The surface of the MIP18 family-like domain-containing protein covered by this antibody Fv was a patchwork of loops and helices, mixing nonpolar side chains with polar and acidic ones.

Target sequence: MIEELSEENVRKILSVVKHPAIDRSLLDLGILKKITVEESRVIITLALPFSGIPKQIEDYLAHSVREPIKNLGYEVEVKTTVMNQEELQKFLAMEKEAWGI

Starting design: VH: QVQLVQSGAEVKKPGSSVKVSCKASGGGVSAYFIHWVRQAPGQGLEYLGYIVAVIGMDNYNEKFKGRVTITADKSTSTAYMELSSLRSEDTAVYYCAREGFWPGHEGEHYWGQGTMVTVSS VL: DVVMTQSPLSLPVTLGQPASISCRSSQSLVDKFGDNLLYWFQQRPGQSPRRLIYKASIRASGVPDRFSGSGSGTDFTLKISRVEAEDVGVYYCMQSLQEPNTFGQGTKLEIK

Modelled complex:
């Protein structure tokens, strides 16, 4: 049975999506920044640590958050922005701690 | 710091294949771009392709399509480039290079020492 | 493929004098963030290449500040403010905006 879709429900669903190289979720890393739910459409904002992230990596991250929600039957738009200084410092600390092989 | 150590020089006959290895002394190979570039004697640099193993992605210069295969082995921190159906014009020094995803801790760019592959009958 | 054209192909320079190398691409190298995806590499005689500049103007770690990159879109320049003996080698530009990555022909820098 599909539960009613809310921003909180989407966030919970996406909380298990991990970064491919860092042993942390996109939510914990601050990459998953904002979720907006509009009737049959979900808008997900990813905050990237730097501008000019290779397109291959950006596309991978976008796909990883789009597919779980798309599979529930919703249209998904993924937007990207760049982290502010506070977000970046937190991201860099976690990257240093949890960089995986 | 990190070193990329490549396998030794090879002499090959036309029509055969060569597989060059590239081992990282630290940080592994799977969570990086591993590029392959070659340089024929007295010539400029020519791009072959890359792999990003952790996301299951590779890309090849179309000029070499069907002859080049790039792979990575996480357990040995080693990337490989195999070139098949060798011709005399494939005689070159082959380089690997490791590039991080963005500036920061792992953003440095390293090159291997090069592997001379000579193709002659 | 994006064509990268360097000039000059041969650059004799007097020690201590400036040097300038041009690189032109057949297409804009500006990505969606406004960054120019252009590298400069140096290859000293008998050595592997090394990265000098990325994103057209950012010096790589350990590269002396006498090296600088500039330019945008399709026209780029590498400058050496005062050429030293150790700067002898071949310099390549490379674009990474469109696959496959492509290099310029190289510029051979020599002391005259």
């Amino acid at each position: 049975m599909i539960e009613e879709l809310s921003e909180e429900n989407v966030r919970k669903i996406l909380s298990v999506v991990k970064h491919p190289a860092i042993d942390r979720s996109l939510l914990d890393l601050g990459i998953l920044k904002k979720i907006t739910v509009e009737e049959s459409r979900v808008i997900i904002t990813l905050a990237l640590p730097f501008s000019g992230i290779p397109k291959q990596i950006e596309d991978y991250l976008a796909h990883s958050v789009r597919e779980p929600i798309k599979n529930l039957g919703y249209e998904v738009e993924v937007k990207t922005t760049v982290m502010n200084q506070e977000e970046l410092q937190k991201f860099l600390a976690m990257e240093k701690e949890a960089w995986g092989i | 710091q990190v070193q990329l150590v490549q396998s030794g020089a090879e002499v090959k006959k036309p029509g055969s294949s060569v597989k060059v290895s590239c081992k990282a002394s630290g940080g592994g190979v799977s969570a990086y771009f591993i590029h392959w570039v070659r340089q024929a004697p007295g010539q400029g640099l020519e791009y072959l392709g890359y792999i990003v193993a952790v996301i299951g992605m590779d890309n090849y210069n179309e000029k070499f399509k069907g002859r080049v295969t790039i792979t990575a082995d996480k357990s040995t921190s080693t990337a490989y480039m195999e070139l098949s159906s060798l011709r005399s014009e494939d005689t070159a020094v082959y380089y690997c290079a490791r590039e991080g995803f963005w500036p920061g801790h792992e953003g440095e760019h390293y090159w291997g020492q090069g592997t001379m592959v000579t193709v002659s009958s | 493929d994006v064509v990268m054209t360097q000039s000059p192909l041969s650059l004799p320079v007097t020690l201590g004098q400036p040097a300038s190398i041009s690189c032109r691409s057949s297409q804009s190298l500006v990505d969606k963030f406004g960054d120019n995806l252009l590298y400069w590499f140096q290859q000293r005689p008998g050595q592997s290449p090394r990265r000098l500049i990325y994103k057209a103007s950012i010096r790589a770690s350990g590269v002396p500040d006498r090296f600088s990159g500039s330019g945008s879109g399709t026209d780029f320049t590498l400058k050496i403010s005062r050429v030293e003996a150790e700067d002898v080698g071949v310099y390549y530009c490379m674009q990474s905006l469109q696959e496959p990555n492509t290099f310029g022909q190289g510029t051979k820098l020599e002391i005259k």

All structures were modelled, so every effect on binding is a prediction and not a measurement. Antibody residues carry the prefix VH or VL and are numbered sequentially along each chain; unprefixed residues belong to the target.

The first candidate combined VH Ser30Ala, VH Phe33Tyr and VL Phe33Met. VH Ser30 had grazed Ile101, VH Phe33 had rested on Pro54 and Gln56, and VL Phe33 had covered Ser51 and Gly52. Together the edits appeared to hurt predicted binding severely. No reliable binding geometry emerged, and the loss could not be assigned to any one edit.

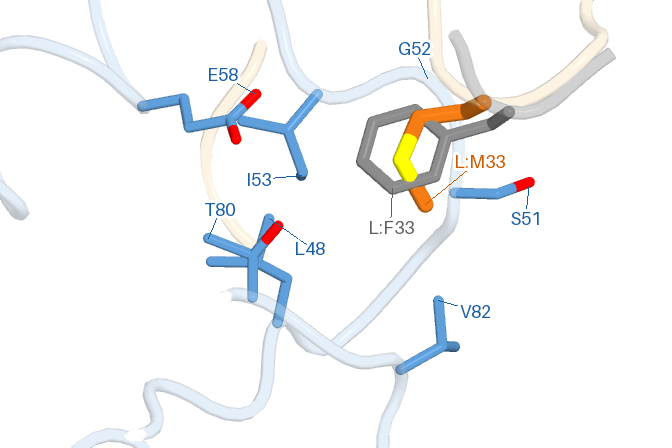
VL Phe33Met, overlaid on the earlier pose near target Ser51, Gly52 and Glu58, with the old side chain gray, the new one orange and target residues blue. In every panel, a dashed line is a polar contact in that particular model; a bond that most other predictions lack is treated as absent in the text.

VL Glu99Thr replaced a hydrogen-bond partner of Gln56. Following this edit, the complex showed impaired predicted binding. Its geometry was uncertain, but threonine, shorter and uncharged, probably could not reach the glutamine's amide.

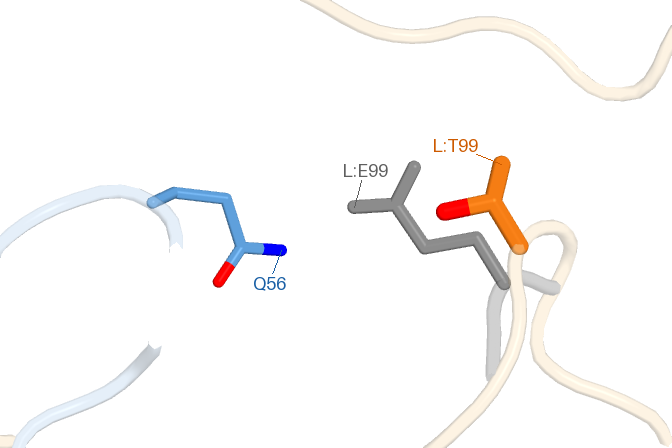
VL Glu99Thr beside target Gln56.

VH Val52Ile enlarged a side chain that had only brushed Ile57. In this variant, predicted recognition improved over the starting design. The isoleucine settled against Gln56, and VH Ile55 gained contact with Ile57, suggesting that the extra carbon took up slack in the interface. This candidate became the working design.

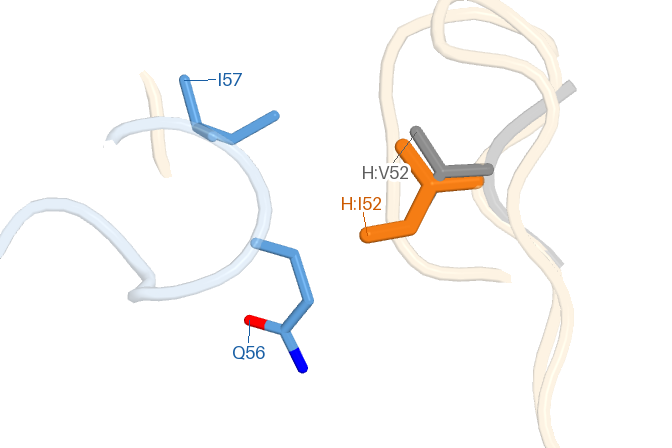
VH Val52Ile with target Gln56 and Ile57.

VH Phe33His changed the ring lying against Pro54 and Gln56. The edit seemed to weaken modelled binding greatly, and no dependable pose was obtained. Proline stacks well on aromatic faces, and the smaller, more polar imidazole may have offered a poorer one.

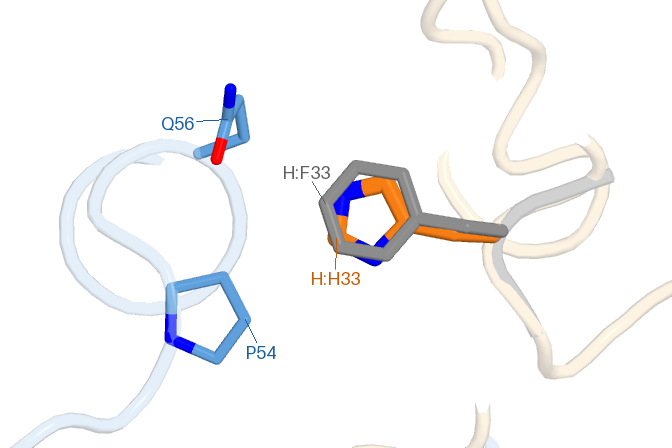
VH Phe33His with target Pro54 and Gln56.

VH Val54Tyr put a large ring where valine had touched Pro20. After the edit, computed binding was weaker. Tyrosine reached Ala21 as well as Pro20, but VH Ile55 lost contact with Gln56, so the added bulk may have displaced its neighbor.

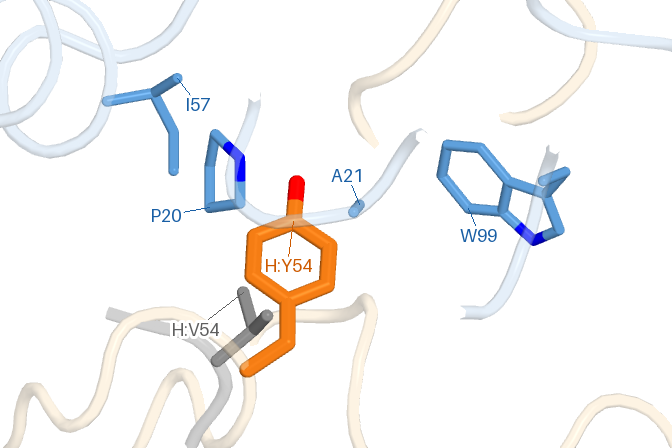
VH Val54Tyr near target Pro20 and Ala21.

The next candidate joined VH Pro103His, VL Phe33Asp and VL Asp35His. The proline had nestled against Pro49, Phe50, Phe91 and Leu92, VL Phe33 had covered Ser51 and Gly52, and VL Asp35 had skimmed Gly52. Predicted recognition was better than in the working design, and all three edits were carried forward.

VH His103 touched Leu92 and hydrogen-bonded to Glu95, while VL His35 took over the packing against Ser51 and Gly52. Elsewhere, VH Trp102 reached Leu61 and VH Lys74 bonded to the backbone of Ile101. These gains presumably outweighed the repulsion expected between VL Asp33 and nearby Glu58, although no single edit could be credited.

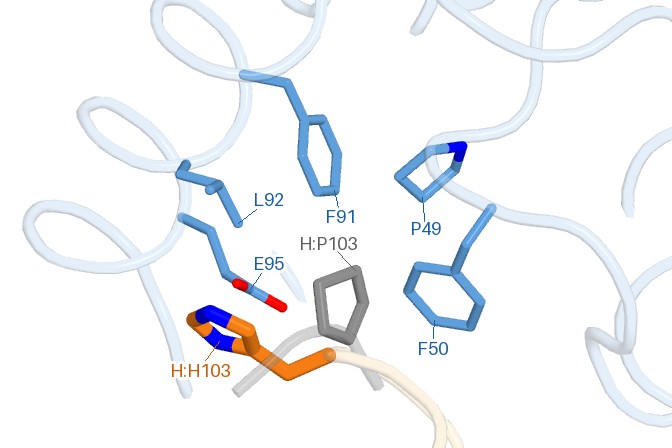
VH Pro103His among target Pro49, Phe50, Phe91, Leu92 and Glu95.

VH Ile55Leu moved the branch point of a side chain that lay against Pro20, Gln56 and Tyr60. This appeared to hurt binding in the model. Leucine traded Gln56 for Ile57, and VH Ile52 lost its own contact with Ile57. Since size and hydrophobicity were essentially unchanged, shape was the likely cause.

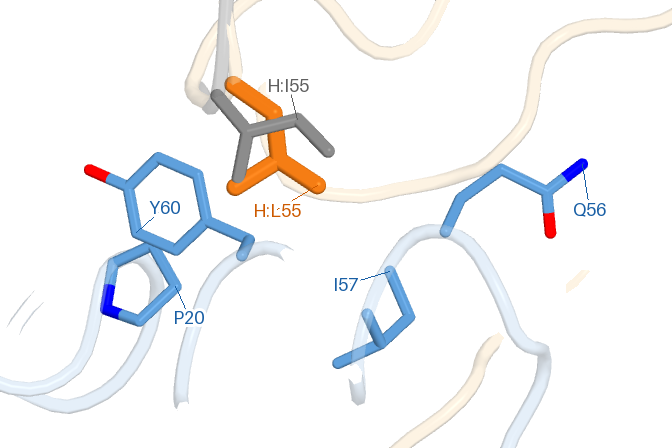
VH Ile55Leu with target Pro20, Gln56, Ile57 and Tyr60.

VL Lys32Arg altered the residue that formed a salt bridge with Glu58. Following the edit, predicted binding was about the same. Arginine paired with Asp59 instead, apparently exchanging one bridge for a comparable one. The working design kept its lysine.

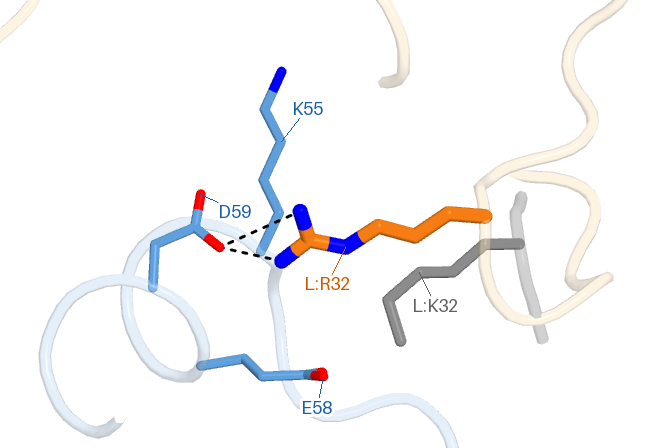
VL Lys32Arg near target Lys55, Glu58 and Asp59.

VH Trp102Thr removed an indole lodged among His19, Ile31, Pro49, Ile53, Ile57, Leu61, Phe91 and Trp99. The variant was predicted to recognize the target less well than the working design. Threonine hydrogen-bonded to Glu95, and VH Ala31 gained contact with Ile101, but neither seemed to repay the loss of packing in a largely hydrophobic pocket.

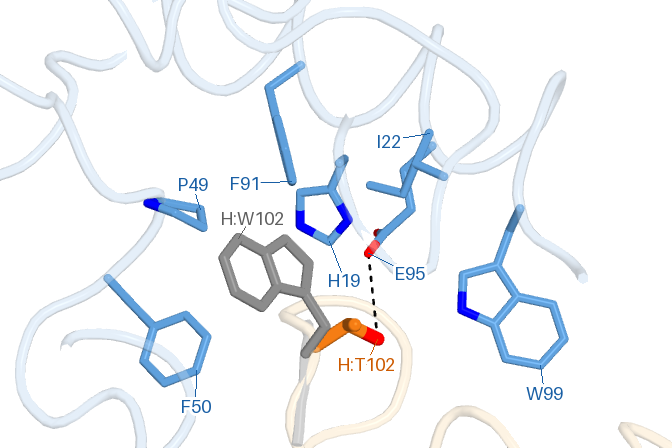
VH Trp102Thr among target His19, Pro49, Phe91, Glu95 and Trp99.

VL Lys32Val substituted a short, neutral side chain for the salt-bridge partner of Glu58. The edit seemed to reduce computed binding. Valine made no lasting contact with the target. Considered alongside arginine, this suggested that the position needed both reach and positive charge.

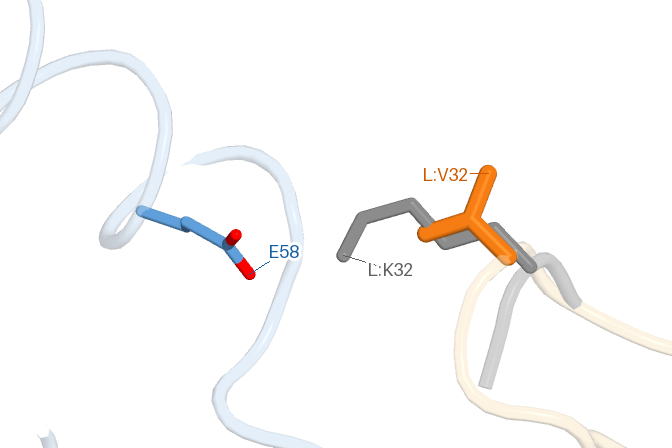
VL Lys32Val beside target Glu58.

VH Phe33Tyr, VH Tyr50Thr and VH Phe101Trp were made together. VH Phe33 had touched Pro54 and Gln56, VH Tyr50 had leaned on and hydrogen-bonded to Gln56, and VH Phe101 had met Pro54 and Ile57. After these edits, predicted binding was greatly impaired.

VH Trp101 spread onto His19 and Ala21, and VH Trp102 met Glu95. However, VH Tyr33 kept only Pro54, VH Thr50 had no stable partner, and VH Ile52 also parted from Gln56. Dismantling the packing around that glutamine plausibly caused the loss, though the edits' shares could not be separated.

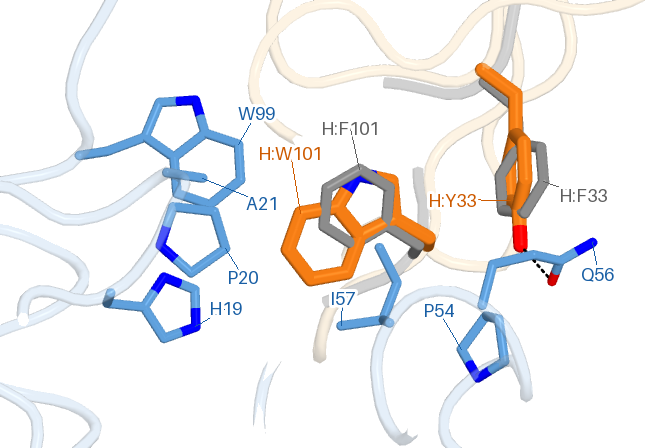
VH Phe101Trp and VH Phe33Tyr with target His19, Ala21, Pro54, Gln56 and Ile57.

VH Trp102Lys put a flexible, charged chain in place of the indole in the pocket lined by Ile53, Ile57 and Phe91. Modelled recognition was poorer than in the working design. Lysine lay against only Glu95 and Trp99, while contact with Ile57 passed from VH Ile52 to VH Ile55. Like threonine, it probably lacked the broad nonpolar surface needed to fill the pocket.

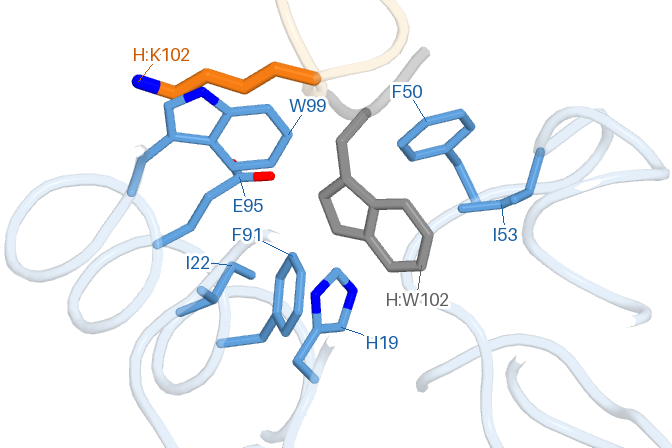
VH Trp102Lys among target His19, Ile53, Phe91, Glu95 and Trp99.

Another candidate combined VH Val54Phe, at the Pro20 contact, with VH Ile55Val, at the contact with Pro20, Gln56 and Tyr60, and VH Trp102Ser, in the hydrophobic pocket. The set appeared to hurt predicted binding badly. Without a trustworthy pose, contacts could not explain the result, although other single edits at each position had also been unfavorable.

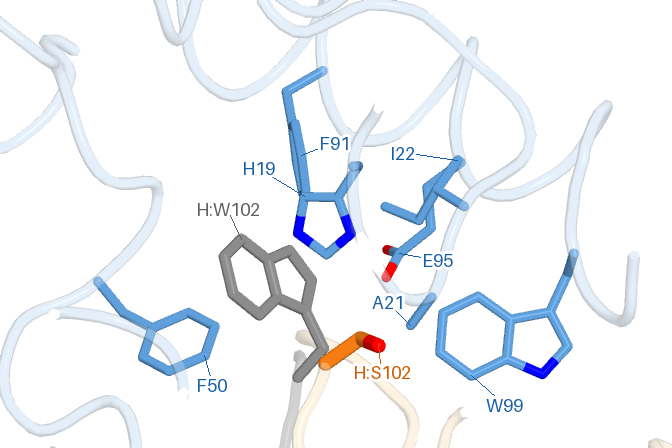
VH Trp102Ser near target His19, Phe50, Phe91 and Trp99.

VH Tyr50His shortened the aromatic residue that both rested on Gln56 and hydrogen-bonded to it. Following the edit, the modelled complex bound less well. Histidine scarcely reached Gln56, probably because it could not span the distance covered by the phenol. VH Ile55 gained Ile57, while VH Lys74 exchanged its hydrogen bond to Ile101 for simple packing.

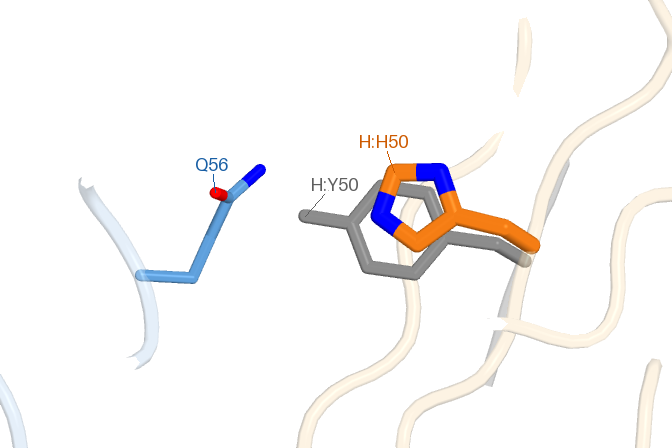
VH Tyr50His beside target Gln56.

VH His103Gly removed the side chain that touched Leu92 and bonded to Glu95. In this variant, predicted recognition improved, and it became the working design. Glycine merely grazed Pro54, but VH Phe33 gained Ile57 and VH Phe101 gained His19. Meanwhile VH Ile52 left Gln56 and Ile57, and VH Lys74 lay against Ile101 without its hydrogen bond. These mixed changes did not clearly explain the gain; glycine's backbone freedom may have let CDR-H3 seat its aromatic residues better.

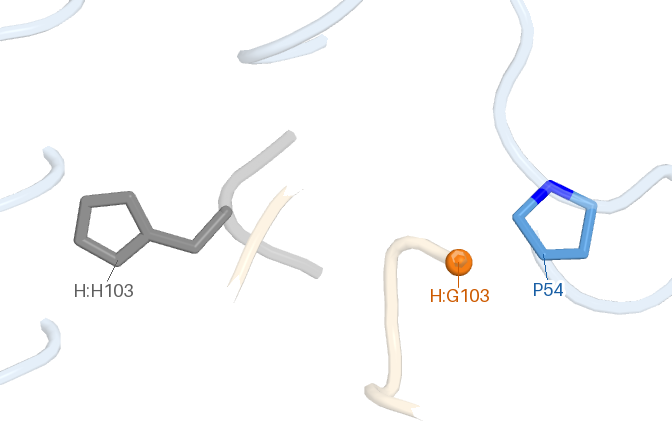
VH His103Gly near target Pro54, with the previous binder overlaid on the new pose.

VH Tyr32Asp, VH Glu106Asp and VL Asp31Lys came next as a group. The tyrosine had packed and hydrogen-bonded with Trp99, the glutamate had lain on Phe50 near the like-charged Glu95, and VL Asp31 had brushed Gly52. The combination seemed to weaken computed binding sharply.

VH Asp32 made no persistent contact, and VH Asp106 lost Phe50 while staying near Glu95. VL Lys31 and VL Asp33 bonded to the backbones of Ile53 and Gly52, respectively, and VL Lys31 bridged to Glu58, but VL Lys32 lost that same bridge. The candidate may thus have given up packing against aromatic residues while merely relocating a charge pair.

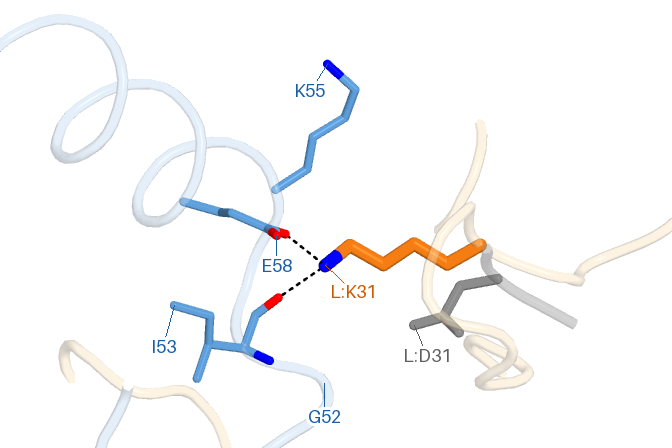
VL Asp31Lys with target Gly52, Ile53, Lys55 and Glu58.

VL His35Lys replaced a ring that covered Ser51 and Gly52 and hydrogen-bonded to the serine. After the edit, predicted binding was far weaker. Lysine only skimmed both residues, and the contacts of VH Phe33, VH Ile52 and VH Phe101 rearranged. A flat, hydrogen-bonding ring apparently suited these small loop residues better than a flexible cation.

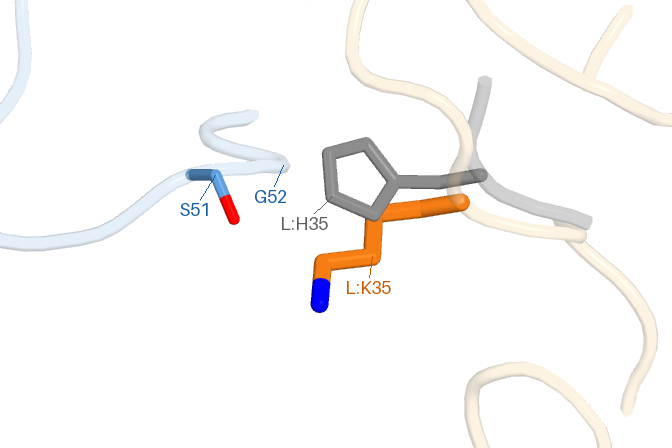
VL His35Lys beside target Ser51 and Gly52.

VH Val29Ile was combined with VH Gly103Pro and VL His35Asp, both returns to starting residues. The valine had no consistent contact, the glycine had grazed Pro54, and the histidine had held Ser51 and Gly52. Predicted recognition was far poorer than in the working design.

VH Ile29 remained unengaged, and VH Pro103 met Pro49, Phe50 and Phe91, but VL Asp35 hardly touched the target. Among other shifts, VH Tyr32, VH Phe33 and VH Phe101 lost their packing against Trp99, Ile57 and His19, respectively. Losing the histidine and stiffening CDR-H3 may both have contributed.

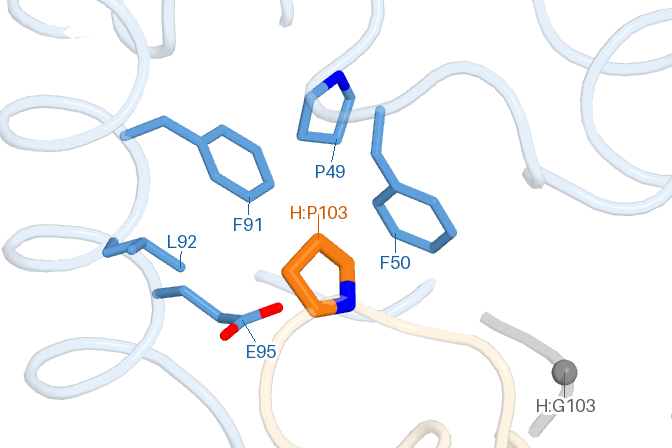
VH Gly103Pro near target Pro49, Phe50 and Phe91, with the previous binder overlaid on the new pose.

The best design overall differed from the start by VH Val52Ile, VH Pro103Gly (by way of histidine), VL Phe33Asp and VL Asp35His. It was predicted to bind far better than the starting design, and its interface was modelled with confidence.

Final design: VH: QVQLVQSGAEVKKPGSSVKVSCKASGGGVSAYFIHWVRQAPGQGLEYLGYIIAVIGMDNYNEKFKGRVTITADKSTSTAYMELSSLRSEDTAVYYCAREGFWGGHEGEHYWGQGTMVTVSS VL: DVVMTQSPLSLPVTLGQPASISCRSSQSLVDKDGHNLLYWFQQRPGQSPRRLIYKASIRASGVPDRFSGSGSGTDFTLKISRVEAEDVGVYYCMQSLQEPNTFGQGTKLEIK

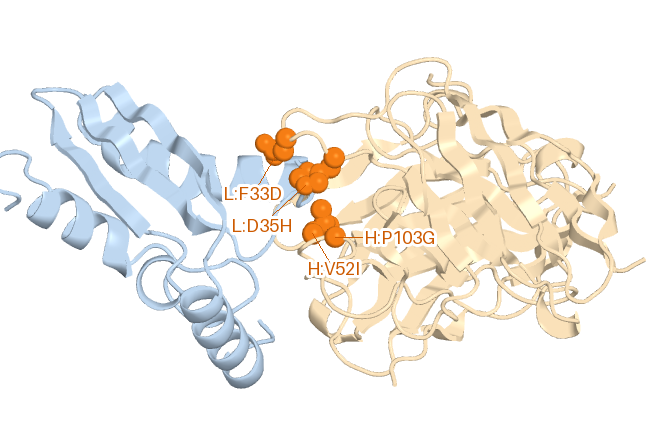
The whole final complex, with the target pale blue, the binder pale orange and side chains that differ from the start as orange spheres.

The predictions favored a binder that filled the target's hydrophobic pocket with VH Trp102, flanked by VH Phe101 and a flexible VH Gly103. They favored enclosing Gln56 with the nonpolar ring of VH Phe33 and hydrogen bonds from VH Tyr50 and VL Glu99, alongside beta-branched VH Ile52, VH Val54 and VH Ile55. Ser51 and Gly52 were best served by VL His35, and the acidic Glu58 and Asp59 by lysine or arginine at VL position 32. Support for VH Tyr32 against Trp99 came only from a combined candidate, and VL Asp33 was never shown to help by itself.

The predictions disfavored small or charged residues in the pocket, shorter partners for Gln56, extra bulk at VH position 54, and new contacts gained at the cost of the packing around Gln56 or Ser51.